# Substitutions in a minibinder against a Corynebacterium Wbl protein

The surface this binder covers is made of helices and neighbouring loops, with hydrophobic side chains lying among charged ones and stretches of exposed backbone. It belongs to a 4Fe-4S Wbl-type domain-containing protein from Corynebacterium.

Target sequence: MEQQRDFDSALAWHRKAKCAGKAGSADVLPGHDKDANAARVVELCAMCADCPVFEQCGREAIAEPFLTLGVVRAGIPDTTQSKSKQKKLLQQVIDEGVPPPVALIMALKDRKGYEGALVGLAGLYEAYRGVYV

Starting minibinder, 69 residues: GNYTIVVKSEKAIKKLKKISKKTKSYPAKRLARKVVKNGLRVVEKNKREAYLFLARLRRYIDLDDVEVQ

Computed backbone of the complex, before any changes:
Amino acid sequence: MEQQRDFDSALAWHRKAKCAGKAGSADVLPGHDKDANAARVVELCAMCADCPVFEQCGREAIAEPFLTLGVVRAGIPDTTQSKSKQKKLLQQVIDEGVPPPVALIMALKDRKGYEGALVGLAGLYEAYRGVYV
Amino acid sequence: GNYTIVVKSEKAIKKLKKISKKTKSYPAKRLARKVVKNGLRVVEKNKREAYLFLARLRRYIDLDDVEVQ
Repeated sequence: MEQQRDFDSALAWHRKAKCAGKAGSADVLPGHDKDANAARVVELCAMCADCPVFEQCGREAIAEPFLTLGVVRAGIPDTTQSKSKQKKLLQQVIDEGVPPPVALIMALKDRKGYEGALVGLAGLYEAYRGVYV
Repeated sequence: GNYTIVVKSEKAIKKLKKISKKTKSYPAKRLARKVVKNGLRVVEKNKREAYLFLARLRRYIDLDDVEVQ
């Protein structure tokens, strides 16, 4: 089973992710309720804050942006449905060290439908300021 | 070579069937439907595509329940 071992090794960090094996835990799930959509963005951003494989998750999604569609990667939920936009946000977080709630505030401040997330994202940033250094 | 991803656990099969019918998550539903419609065996054309499929699949099931052939 040499092939199986190669995949097991390459995917080892995936098993450590907070969302691993928890169906829907990383999914954005946009619906009709704008308040629920906004709350979900904050919830997903918060979930990733202490993920033990945060950097690996973000770097994989930068290399393979198809993996961003419909889910959260490295604290950045897919609010854009655009691989290129999600990649840019992840590069700010992973390569430039921008805290995920800050990157999201900057991306969403003028976006229709996500105004309700801004307060929660600001609160996350203040609560976890030292975590995002 | 082709890579066949096989879901072997009754637990994982039940979970994917439930997702394919009931989830509101379009990414989850599309992935689960692909597995179910292909008889729990998904063929990918190369190692990269197999890896990317597994990377998505692990969001919903434990990869210990999956074999690559």

The binder lays its third helix across target F7, L11 and H14, reaching the loops around target G21 and L67. Each variant is built from the running best, initially the starting design. All structures and binding effects here are computed predictions, not experimental findings.

## Y3H

Binder Y3, on the first strand, rests against target Q3 and F7. Does the Y3H variant outperform the running best at binding?

No, they are predicted to perform alike, and Y3 stays. Histidine keeps both contacts and adds a hydrogen bond to target Q3, apparently to little effect.

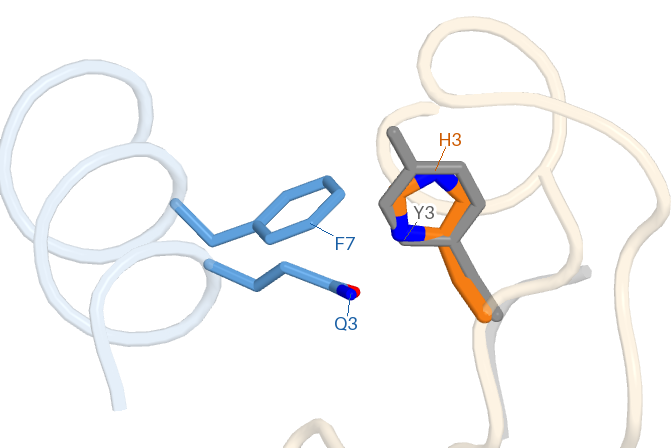
Y3H beside target Q3 and F7, with the old side chain gray, the new one orange and target residues blue. The close-ups each come from a single predicted structure, whose polar contacts are dashed; only those that persist from model to model count as bonds in the text.

## R56G and E67R

Binder R56, on the third helix, lies against target L67, while binder E67, on the third strand, grazes target Q4. Would the variant with R56G and E67R bind less well than the running best?

No, it is expected to bind about as well, and neither substitution is kept. Glycine gives up the L67 contact, the new arginine still only grazes Q4, and binder L63 leaves target L11. The lost contacts seem dispensable here.

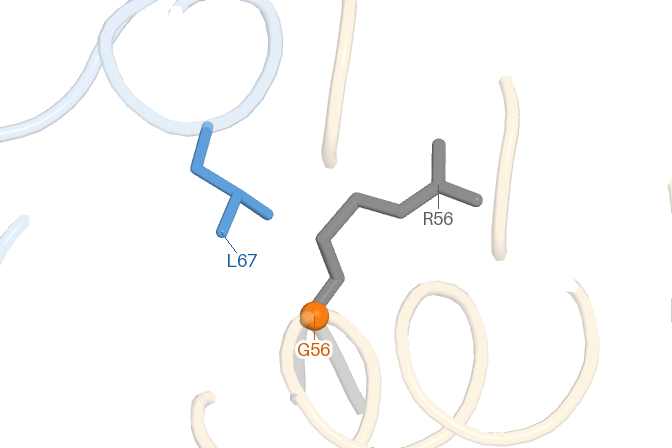
R56G beside target L67.

## A55P

Binder A55, midway along the third helix, lightly brushes target L11, H14 and E60. Does predicted binding rise after A55P?

No, it falls, and alanine stays. The variant cannot be placed reliably on the target. Proline lacks the backbone hydrogen bond donor that a helix uses, so it probably distorts the main binding helix.

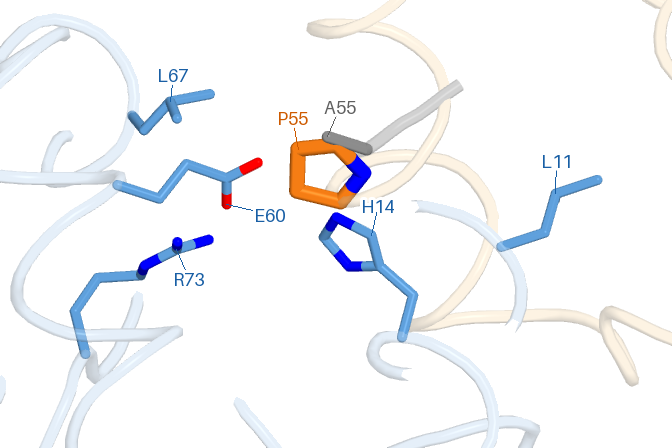
A55P among target L11, H14, E60, L67 and R73.

## A28K

Binder A28, on the second helix, just reaches target D27. Does the A28K variant outperform the running best?

No, it is predicted to underperform and is set aside. Lysine near aspartate might suggest a salt bridge, but no dependable arrangement of the complex emerges. Perhaps the longer side chain lacks room.

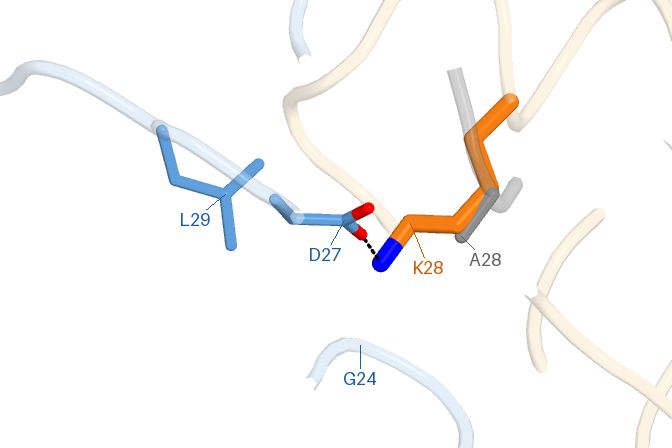
A28K near target G24, D27 and L29.

## I61H

Binder I61, in the loop after the third helix, makes glancing contact with target G21. Would the I61H variant bind less well?

Yes, less well in the prediction, so isoleucine stays. With the variant's placement uncertain, contacts offer no explanation, though isoleucine may help support the binder's own loop.

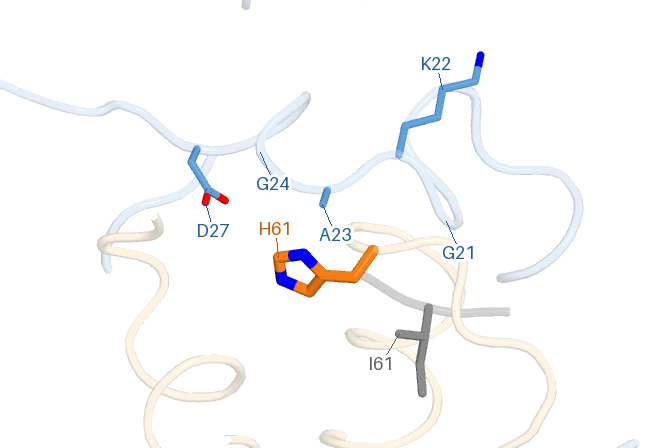
I61H, laid onto the earlier design's pose, near target G21, K22, A23, G24 and D27.

## R58Y and Y60K

On the third helix, binder R58 lies against and hydrogen bonds to target H14, pairs its backbone with target G21, and sits near the like charge of target R73. Binder Y60 touches target A23 and D27, hydrogen bonding to the latter. Does predicted binding rise after R58Y and Y60K?

No, it falls, and the pair is dropped. The modelled complex is too uncertain to read contacts from, and this variant alone cannot say which substitution is responsible.

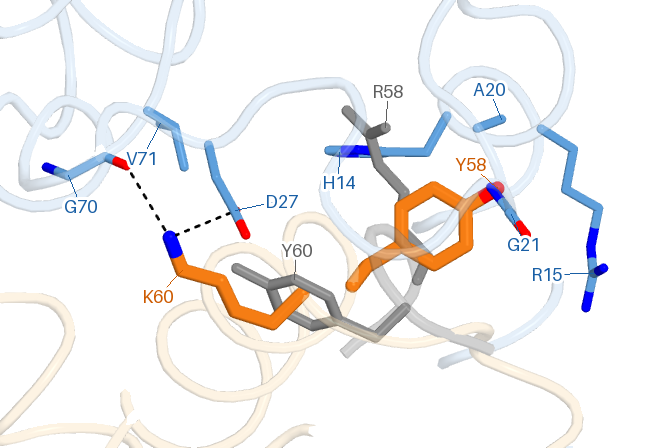
R58Y and Y60K with target H14, R15, A20, G21, D27, G70 and V71.

## Y60T

Binder Y60 still spans target A23 and D27. Does the Y60T variant outperform the running best?

No, their predicted binding is alike, and tyrosine stays. Threonine keeps A23 but loses D27. Meanwhile binder Y26 meets target L29, binder P27 meets target D27, and binder R59 gains a backbone hydrogen bond to target K22. These additions may make up for the missing ring.

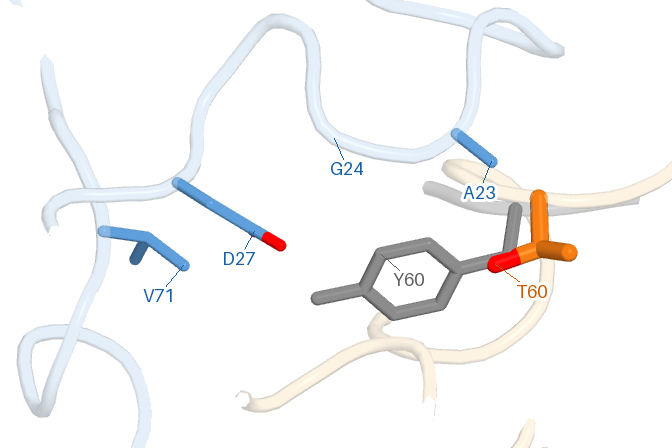
Y60T with target A23, G24, D27 and V71.

## N38K and R58Y

Binder N38, on the second helix, has no lasting target contact, and binder R58 sits against target H14, near target R73. Would the variant with N38K and R58Y bind less well?

No, it is predicted to bind better, and it becomes the running best. Binder Y58 lies against target H14 and A20 and keeps the backbone bond to G21, while binder K38 remains unengaged. Binder I19, Y51 and A55 gain contacts with target A23, H14 and L67 respectively, and binder P27 loses target G70.

Replacing a positive charge near target R73 with a neutral ring plausibly helps, although neither substitution is tested alone. The result also casts suspicion on Y60K in the earlier pair.

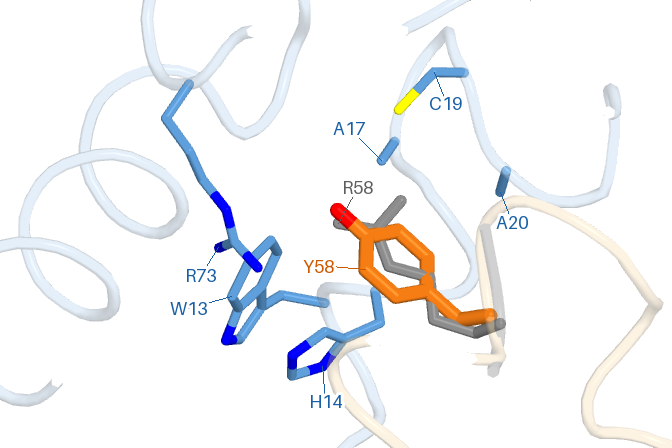
R58Y among target W13, H14, A17, C19, A20 and R73.

## S25M and Y60D

Binder S25, in a loop, touches target D27, and binder Y60 contacts both that aspartate and target A23. Does predicted binding rise after S25M and Y60D?

No, it falls, and both are discarded. Methionine only grazes target Q81, and the new aspartate skims target G21 through G24, although binder P27 gains target L69. Both positions lose their hold on target D27, which may also repel the added negative charge.

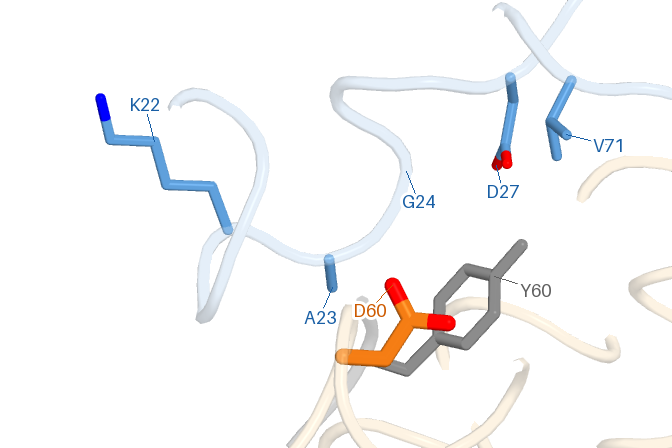
Y60D near target K22, A23, G24, D27 and V71.

## L40G

Binder L40 sits in a loop with no persistent target contact. Does the L40G variant outperform the running best?

Yes, it is predicted to outperform, and L40G is carried forward. Glycine makes no lasting contact either, though binder Y58 now also meets target C19. The contacts hardly explain the gain; glycine may let the loop adopt a more comfortable shape.

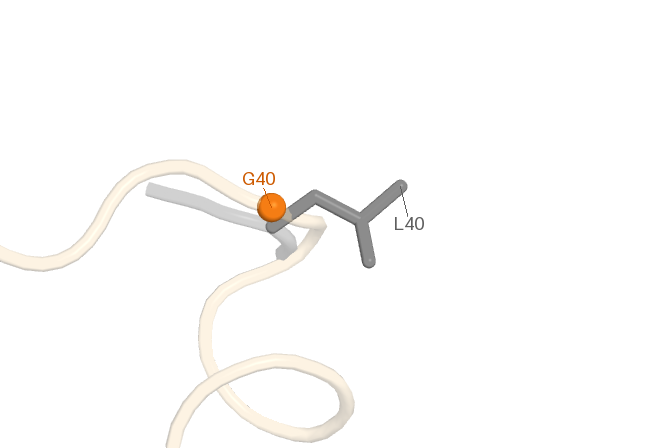
L40G, with no target residue close enough to draw.

## Y51N

Binder Y51, on the third helix, nestles against target A10, L11 and H14 and hydrogen bonds to target E60. Would the Y51N variant bind less well?

Yes, it is predicted to bind far less well, so tyrosine stays. Asparagine touches only target F7. It is probably too short and polar to replace a ring that covers the helical surface while extending a hydroxyl to the glutamate.

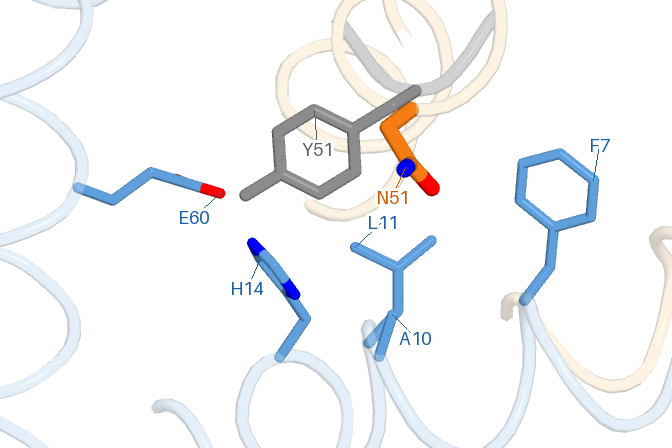
Y51N with target F7, A10, L11, H14 and E60.

## A50F and Y51V

Binder A50 rests on target F7, next to binder Y51 and its contacts with target A10, L11, H14 and E60. Does predicted binding rise after A50F and Y51V?

No, it falls sharply, and neither is kept. No trustworthy placement emerges. Losing the tyrosine could be enough, given Y51N, though phenylalanine might also crowd target F7.

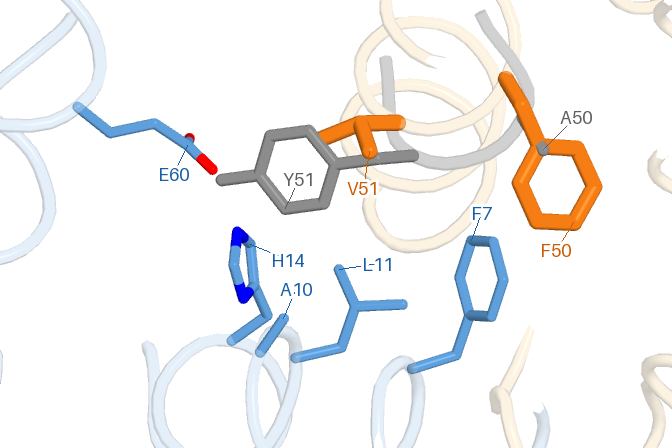
Y51V and A50F, laid onto the earlier design's pose, with target F7, A10, L11, H14 and E60.

## A55W and R59W

Binder A55 now touches target L67 and makes a backbone hydrogen bond to target R73. Binder R59, one turn along, contacts target C19, A26 and V71 and bonds to the backbone of target G21, K22, A23 and V72, despite the nearby positive charge of R73. Does the variant with A55W and R59W outperform the running best?

No, it is predicted to underperform by a wide margin and is dropped. Its position on the target is unresolved. Two bulky rings may overfill the space, or the arginine's network may be hard to replace.

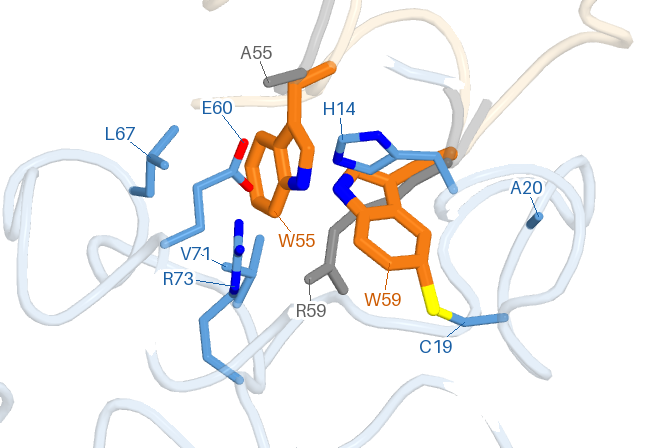
R59W and A55W among target H14, C19, A20, E60, L67, V71 and R73.

## R56E and Y58F

Binder R56 leans on target L67, while binder Y58 covers target H14, C19 and A20. Would the variant with R56E and Y58F bind less well?

Yes, less well as modelled, and the running best stands. Glutamate only brushes target F66 and L67. Phenylalanine keeps H14 and the backbone bond to target G21, but trades C19 and A20 for target L11. Either the charge reversal or the missing hydroxyl could account for the decline.

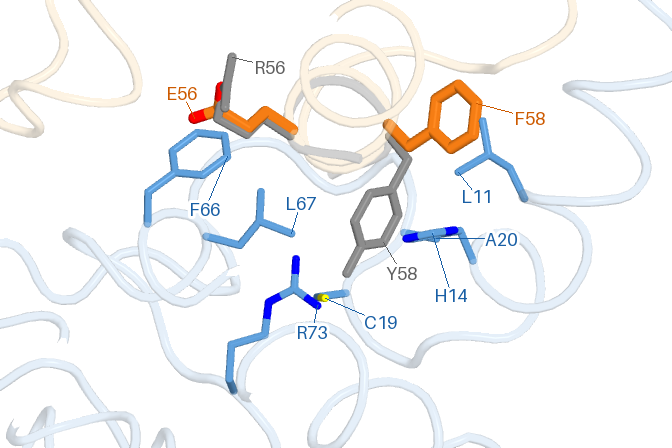
Y58F and R56E with target L11, H14, C19, A20, F66, L67 and R73.

## Y3Q and K24N

Binder Y3 contacts target Q3 and F7, and binder K24, in a loop, grazes target L29. Does predicted binding rise after Y3Q and K24N?

No, it stays flat, and neither is adopted. The new glutamine hydrogen bonds to target Q3 but leaves F7, while asparagine still grazes L29. Together with Y3H, this suggests that binder position 3 is tolerant.

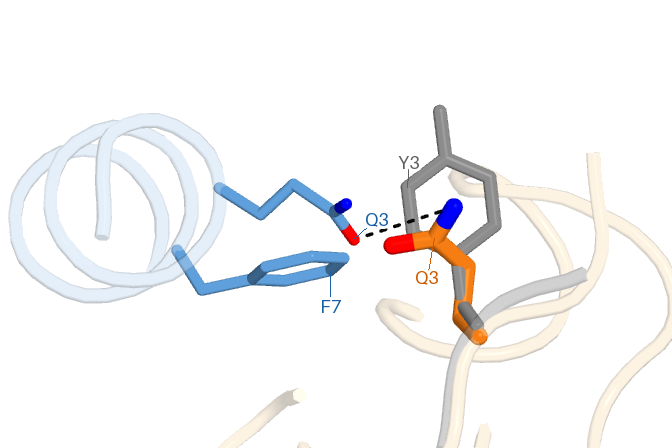
Y3Q beside target Q3 and F7.

## K15I and A55I

Binder K15, on the first helix, hydrogen bonds to the backbone of target G21, and binder A55 contacts target L67 and R73. Does the variant with K15I and A55I outperform the running best?

Yes, it outperforms in the prediction, and both are kept. Binder I15 meets target A23, and binder I55 bridges target H14 and L67. Binder R56 and Y60 gain hydrogen bonds to the backbone of target L67 and A23 respectively, and Y60 also touches target G24. In exchange, binder Y51 loses its bond to target E60, binder L52 leaves target E64, and binder Y58 leaves target C19.

Added hydrophobic contact probably outweighs those losses, though the two isoleucines' contributions cannot be separated.

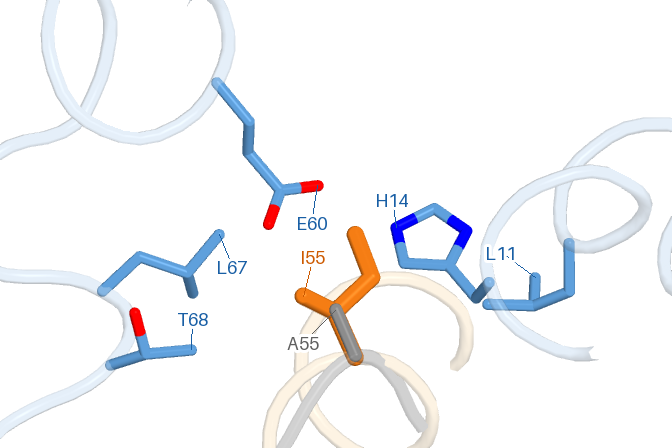
A55I among target L11, H14, E60, L67 and T68.

## S25H and D64W

In separate loops, binder S25 touches target D27 and binder D64 forms a salt bridge with target R15. Would the variant with S25H and D64W bind less well?

Yes, it is expected to bind less well and is set aside. Histidine contacts target D27, L29 and G70 and bonds to the backbone of target V28 and G70, while tryptophan lies against R15 without a charge to pair. Binder L52 and Y60 gain target E64 and A23 respectively, but binder I15 and I19 lose A23, and binder P27 loses target L69. The new contacts may not repay the lost salt bridge and first-helix packing.

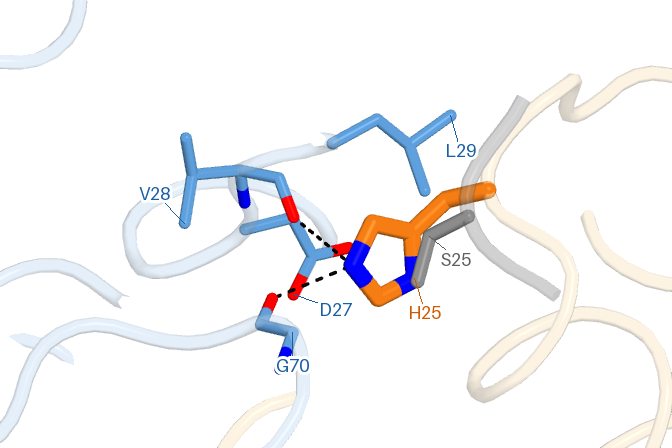
S25H with target D27, V28, L29 and G70.

## L54Y and Y58Q

Binder L54, on the third helix, fits against target F7 and L11. One turn along, binder Y58 covers target H14 and A20 and pairs its backbone with target G21. Does predicted binding rise after L54Y and Y58Q?

No, it falls steeply, and neither substitution is kept. The variant finds no reliable position on the target, so its contacts cannot be read. Tyrosine may be too bulky for the space leucine fills, and glutamine lacks a ring to lay against target H14; either change, or both, could be responsible.

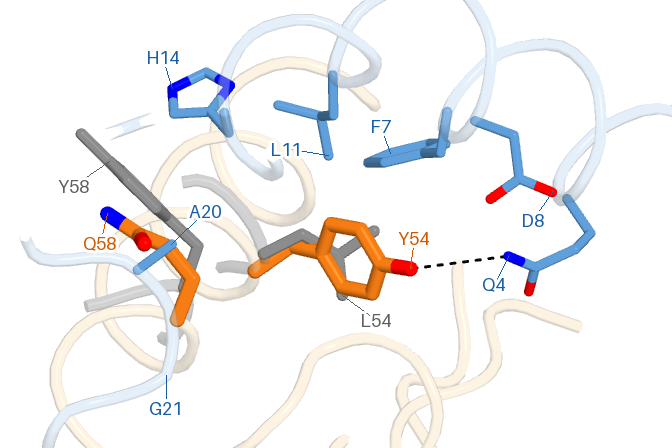
Y58Q and L54Y with target Q4, F7, D8, L11, H14, A20 and G21.

## D64E

Binder D64, in the loop after the third helix, pairs its negative charge with target R15. Does the D64E variant outperform the running best?

No, it is predicted to underperform, and aspartate stays. Glutamate carries the same charge yet scarcely contacts R15. Binder I15 loses target A23 and binder R56 stops resting on target L67, while binder Y60 gains A23. The extra methylene probably spoils the geometry of the salt bridge.

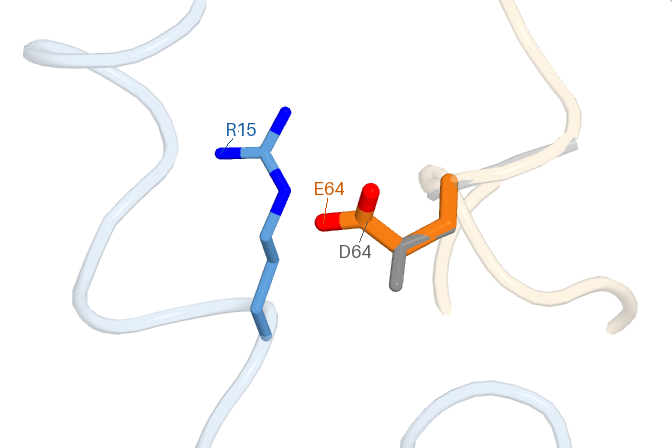
D64E beside target R15.

## The design and its target

The overall best design carries K15I, N38K, L40G, A55I and R58Y. It is predicted to bind far better than the starting design, with a confidently modelled interface.

Final sequence: GNYTIVVKSEKAIKILKKISKKTKSYPAKRLARKVVKKGGRVVEKNKREAYLFLIRLYRYIDLDDVEVQ

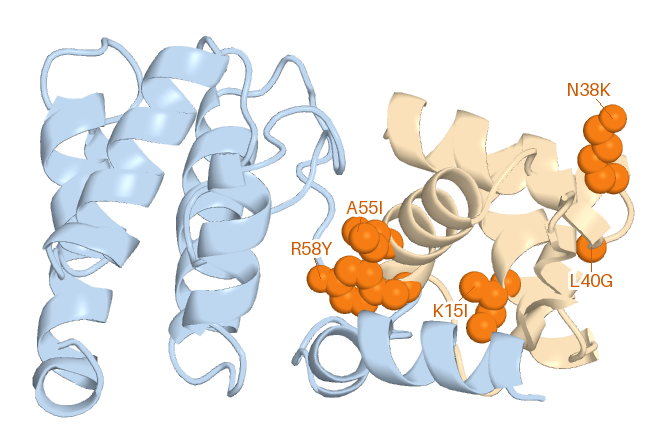
The whole final complex, with the target pale blue, the binder pale orange and side chains that differ from the start as orange spheres.

The predictions favor a third helix with a largely hydrophobic face. Binder A50, Y51 and L54 cover target F7, A10 and L11, and the evidence is clearest for keeping the large aromatic Y51. Binder L52, I55 and R56 gather around target L67. Isoleucine at binder positions 15 and 55 and a neutral tyrosine at 58 appear to suit the surface around target H14, A20 and A23, though each arrives as half of a pair.

Around this core, the predictions favor retaining binder R59 against the target's loops and the short, acidic D64 opposite target R15. Glycine is preferred at binder position 40, away from the interface. Binder position 3 tolerates histidine or glutamine, and position 60 accepts threonine.

In the binder, the predictions argue against proline in the binding helix, smaller residues at 51, lysine at 28, histidine at 61 and a longer acid at 64. Less directly, paired substitutions warn against either charge at 60, tryptophans at 55 and 59, R56E with Y58F, and L54Y with Y58Q.